# A nanobody against a Sutterella NosL family protein

A histidine in a short loop, with a cysteine on either side and an aspartate close by, is the most distinctive residue of this site on a NosL family protein from Sutterella. The binder is a 118-residue nanobody, numbered sequentially rather than by an antibody scheme. Every structure and binding effect described here is computed, and none has been measured.

Target sequence: MNFTARLAGVAAALCLSFGTVAADNGTQPITDQDQCHSCDMWITKYPGPKAEIVTKSGHVYKFCSTKCMTCTLLRRGESDKIAGIWVNDMVGNDWEHPDATFIDAKTAWYVQGSSRKATMGKSLASFSTEEAAVAFRKEFGGTLYRWNDLTKEILGCKVPKKPTVPME

Starting nanobody: QVQLQESGGGLVQAGGSLRLSCAASGTLEDFFLVGWYRQAPGKERELVAGINSDGITVYADSVKSRFTISRDNAKNTVYLQMNSLKPEDTAVYYCAAREFLSPVYRYWGQGTQVTVSS

The histidine is target H37, in the loop that continues through S38, C39, D40 and M41. The site also includes a helix bearing T72, L73, R75 and R76, strand residues I53 and Y61, and loop residues M120 and K158. In the starting model, CDR1 and CDR3 both touch H37, while CDR2 reaches C39, R75 and K158. Each step makes one change to the best design so far.

## F100L

F100L is evaluated for its effect on binding, and the predicted call is unfavorable. In CDR3, the phenylalanine rests against target H37, T72, L73 and R76. With leucine, no reliable pose emerges. The smaller side chain may be unable to span the space between loop and helix, and F100 stays.

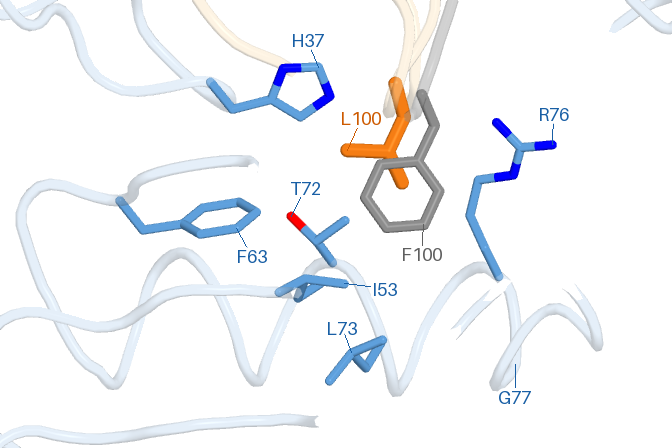
F100L near target H37, T72, L73 and R76, with the old side chain in gray, the new one in orange and target residues in blue. Only one of the repeated predictions is pictured each time, with dashes for its possible hydrogen bonds; a bond that most other predictions lack is treated as absent in the text.

## E99R

Against the target, E99R makes for an essentially unchanged binder in the prediction. Either residue at this CDR3 position only grazes target H37, which probably explains why reversing the charge matters so little. Elsewhere, binder R98 gains a hydrogen bond to H37 and F100 reaches target F63, while binder D30 loses its backbone bond to R76. E99 is retained.

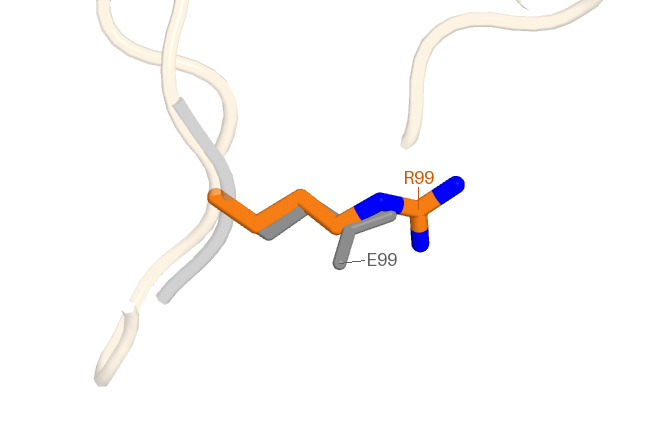
E99R, with no target residue near enough to be drawn.

## L33N

The binder bearing L33N is predicted to stick better than the best design so far. The CDR1 leucine lies against target C39 and D40, whereas asparagine hydrogen-bonds to the backbone of S38. The pose shifts: binder N52 bonds to S38, R98 adds a bond to H37 and Y105 settles against D40, although F100 leaves L73. A small amide appears to suit this polar loop better than a hydrocarbon does. L33N is carried forward.

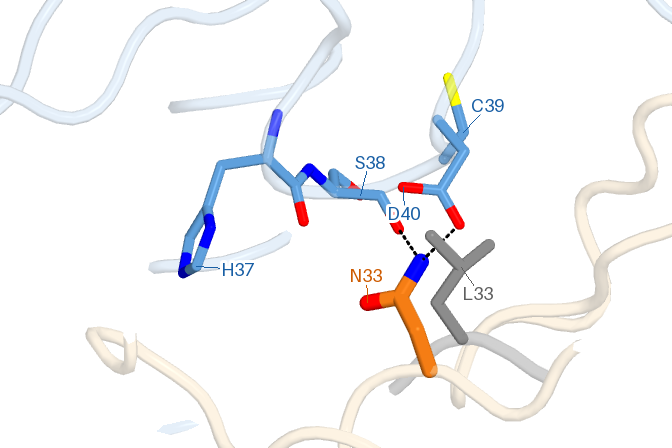
L33N beside target H37, S38, C39 and D40.

## R98N

With R98N, predicted binding deteriorates sharply. The CDR3 arginine lies against target H37, hydrogen-bonds to it, including at its backbone, and forms a salt bridge with D40. Asparagine is much shorter and has no charge to offer D40, and the complex can no longer be modelled with confidence. R98 stays.

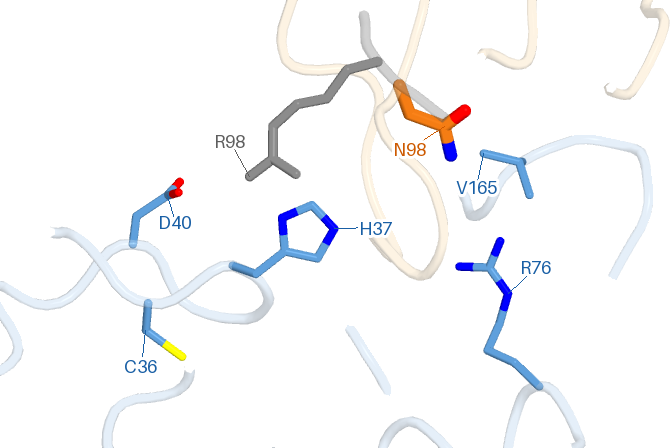
R98N with target C36, H37, D40 and R76.

## R98T

Introducing R98T greatly decreases the computed affinity. Again no dependable pose is found, so there are no new contacts to inspect. Threonine can donate a hydrogen bond, but it probably has neither the reach nor the charge to replace arginine between target H37 and D40. The change is dropped.

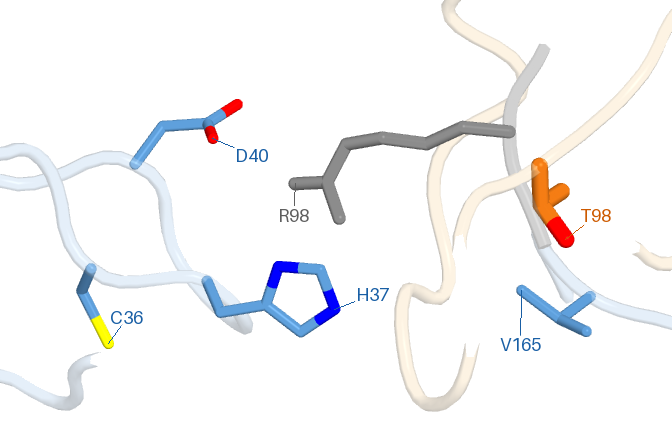
R98T with target C36, H37 and D40.

## S53D

Set against the best design so far, the S53D variant is predicted to bind tighter. The CDR2 serine hardly reaches target R76, but aspartate forms salt bridges with both R75 and R76. Matching this positive face of the helix with a negative charge seems to outweigh the loss of packing between binder Y105 and target D40. S53D joins L33N.

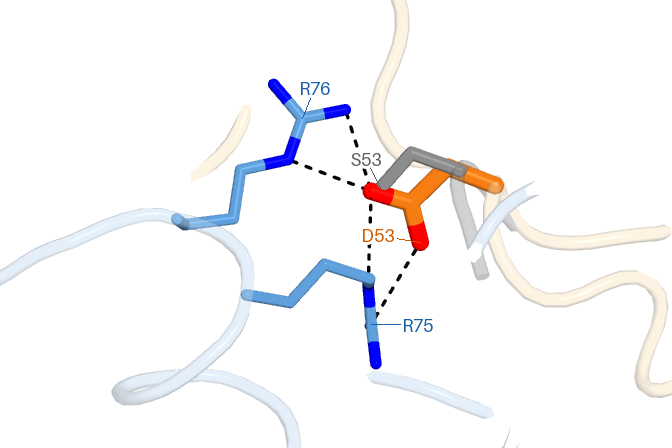
S53D next to target R75 and R76.

## I56T

For I56T, the predicted call on binding is neutral. The CDR2 isoleucine touches the sulfur-bearing target residues C39 and M120, and threonine exchanges that packing for a hydrogen bond to K158. Binder D30, F32 and D53 pick up contacts with the helix arginines, while N33 loses a hydrogen bond it has been making to target D40. Gains and losses apparently cancel, and I56 remains.

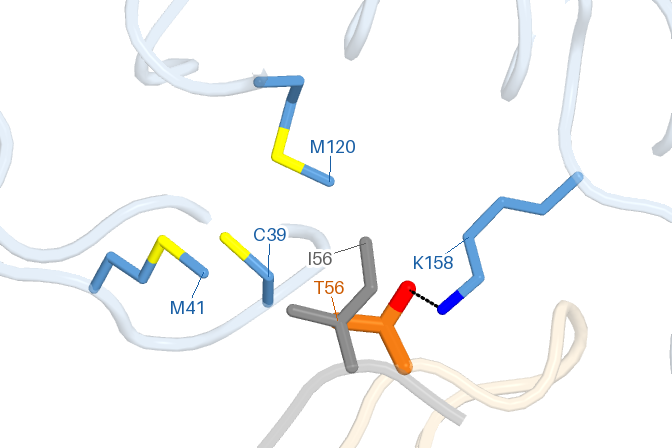
I56T among target C39, M41, M120 and K158.

## P103L

P103L makes for a far worse binder in the model. The CDR3 proline sits against target H59 and Y61, and the leucine variant has no trustworthy pose. Leucine is also nonpolar, so the missing quality may be proline's compact shape or its restraint on the backbone. P103 is kept.

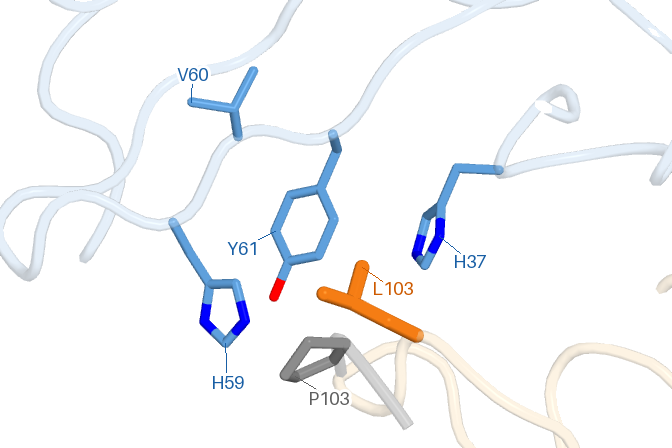
P103L near target H37, H59 and Y61.

## R98Q

The binder bearing R98Q is expected to stick far less well than the best design so far. Glutamine is longer than asparagine or threonine, yet it too yields no convincing pose in place of arginine's contacts with target H37 and D40. All three replacements are neutral, which suggests that the positive charge matters. R98 stays.

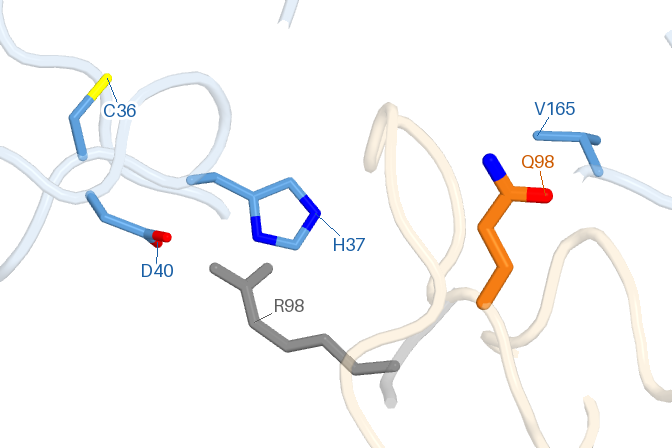
R98Q with target C36, H37 and D40.

## F31D

With F31D, computed binding deteriorates. The CDR1 phenylalanine hydrogen-bonds to target R76 through its backbone, and aspartate makes a salt bridge there instead. The pose shifts, and binder F32 comes away from target H37, S38 and T72. New contacts from binder L47 to W42, N52 to C39 and D54 to K158 apparently do not compensate. An added salt bridge can come at the expense of neighboring packing, and F31 is retained.

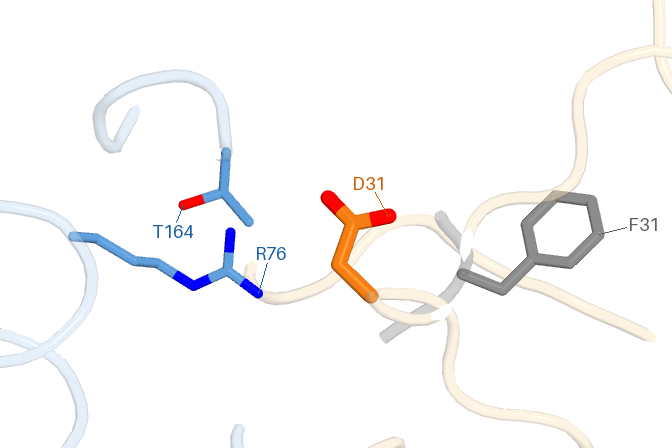
F31D with target R76 and T164, the old binder laid onto the new pose.

## P103Q

Introducing P103Q causes a large drop in predicted affinity. Glutamine keeps proline's contact with target Y61 but not with H59, and binder N33 loses its bond to D40. Those losses seem small for such a drop. Since polar and nonpolar replacements both fare badly, proline may be holding CDR3 in shape, and it stays.

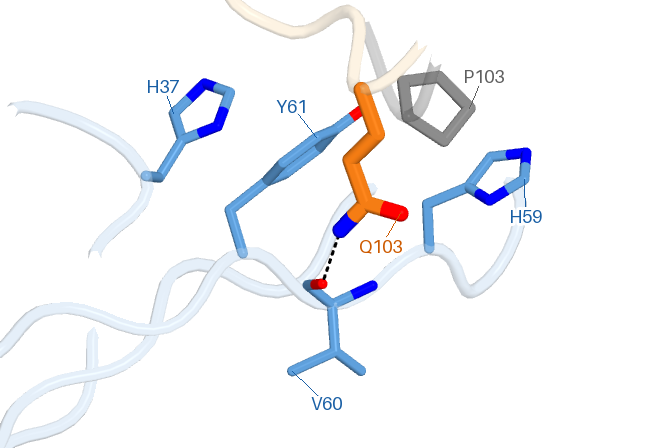
P103Q near target H37, H59 and Y61.

## Y105W

The Y105W variant and the best design so far are predicted to bind about equally. Tyrosine in CDR3 hydrogen-bonds to target D40, which tryptophan only brushes. The pose shifts and binder F32 gains contact with target R76. Either that offsets the lost bond or the bond contributes little. Y105 is kept.

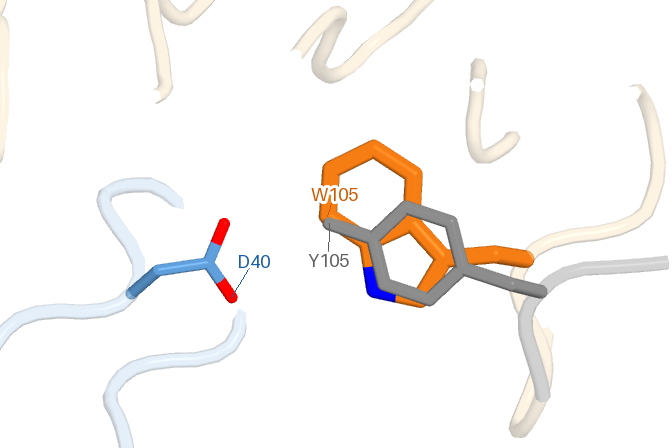
Y105W beside target D40.

## F32I

For F32I, the predicted call on binding is favorable. The CDR1 phenylalanine touches target H37, S38 and T72, and isoleucine keeps H37 and S38. Binder F100 now reaches target I53, while N33 loses its bond to D40. The smaller side chain may let F100 seat better, though the contacts do not clearly explain the gain. F32I is carried forward with L33N and S53D.

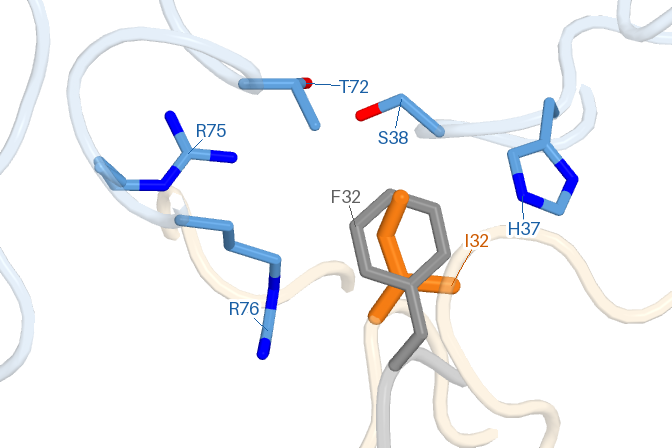
F32I with target H37, S38, T72 and R76.

## G55D

G55D leaves the binder about as strong as before in the prediction. The CDR2 glycine has no lasting contact with the target, whereas aspartate lies against K158 and forms a salt bridge with it. The cost of stripping water from the charges, or of losing glycine's flexibility, may cancel the benefit. G55 remains.

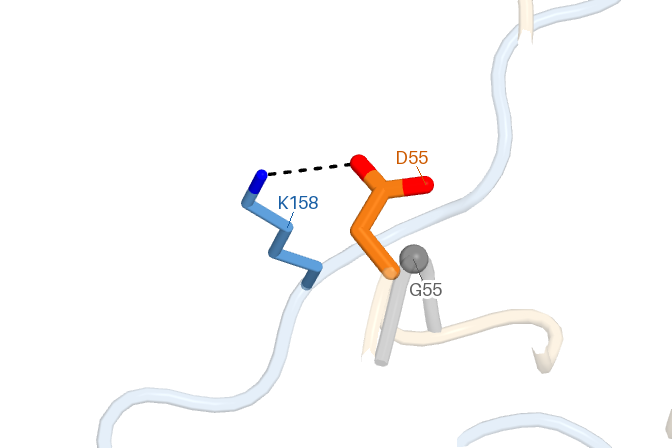
G55D next to target K158.

## V58N

The binder bearing V58N is predicted to stick about as well as the best design so far. The CDR2 valine rests on target D40 and M41, and asparagine replaces that packing with a hydrogen bond to the D40 backbone. The two kinds of contact seem to be worth about the same here, and V58 stays.

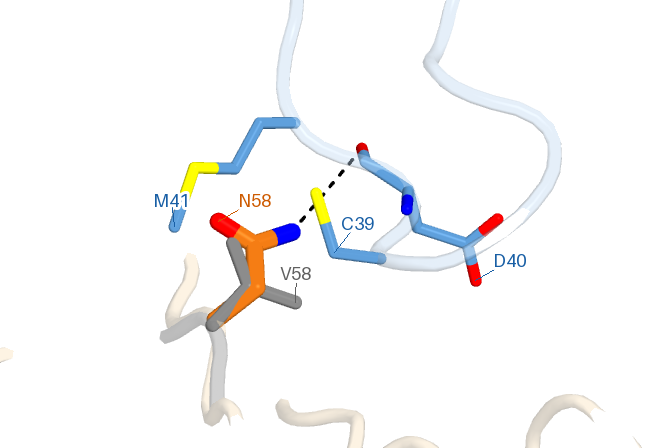
V58N near target C39, D40 and M41.

## R98K

With R98K, predicted binding improves. Like the arginine it replaces, lysine lies against target H37, hydrogen-bonds to its backbone and forms a salt bridge with D40. Alongside the neutral replacements, this supports a need for a long, positive side chain. The contacts do not show why lysine is preferred over arginine. R98K is carried forward.

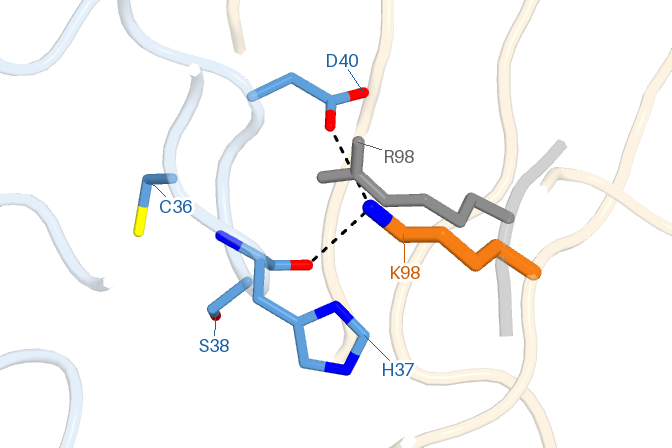
R98K with target C36, H37, S38 and D40.

## The resulting design

The best design overall is F32I+L33N+S53D+R98K. It is predicted to bind far better than the starting nanobody, and its interface is modelled with confidence.

Final sequence: QVQLQESGGGLVQAGGSLRLSCAASGTLEDFINVGWYRQAPGKERELVAGINDDGITVYADSVKSRFTISRDNAKNTVYLQMNSLKPEDTAVYYCAAKEFLSPVYRYWGQGTQVTVSS

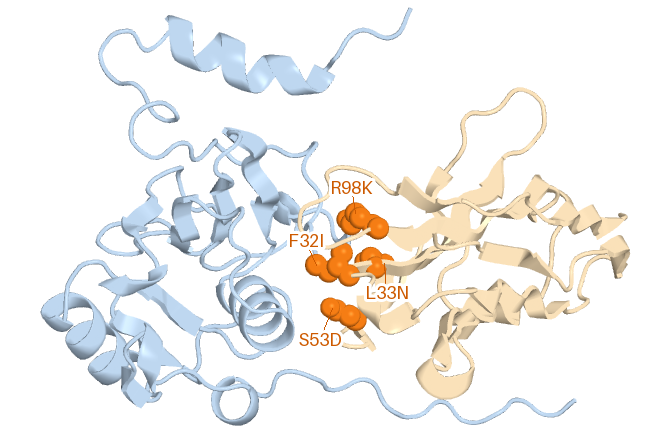
The final complex, with the target in pale blue, the binder in pale orange and the side chains that differ from the start as orange spheres.

## What this target wants

The predictions favor a binder that surrounds target H37 and answers the charges near it. Binder position 98 needs a long, positive side chain to link the H37 backbone with D40, with lysine ahead of arginine. Along the same loop, the models prefer isoleucine to phenylalanine at 32 and asparagine to leucine at 33, where the amide bonds to the S38 backbone.

In CDR3, they favor the aromatic F100 between loop and helix, and proline at 103 against target Y61. Binder L101 packs against target I53, Y61 and I82 and makes backbone hydrogen bonds to H37 and Y61, but it is untested. In CDR2, aspartate is favored at 53, where it meets target R75 and R76 alongside the existing salt bridge from D54 to R75.

Binder positions 55, 56, 58, 99 and 105 each tolerate the one replacement tried, without predicted gain. The predictions argue against neutral residues at 98, leucine at 100 and replacing the proline at 103. They also caution against adding acids wherever the target is positive: aspartate forms a salt bridge at 31, 53 and 55, but computed binding improves only at 53 and falls at 31.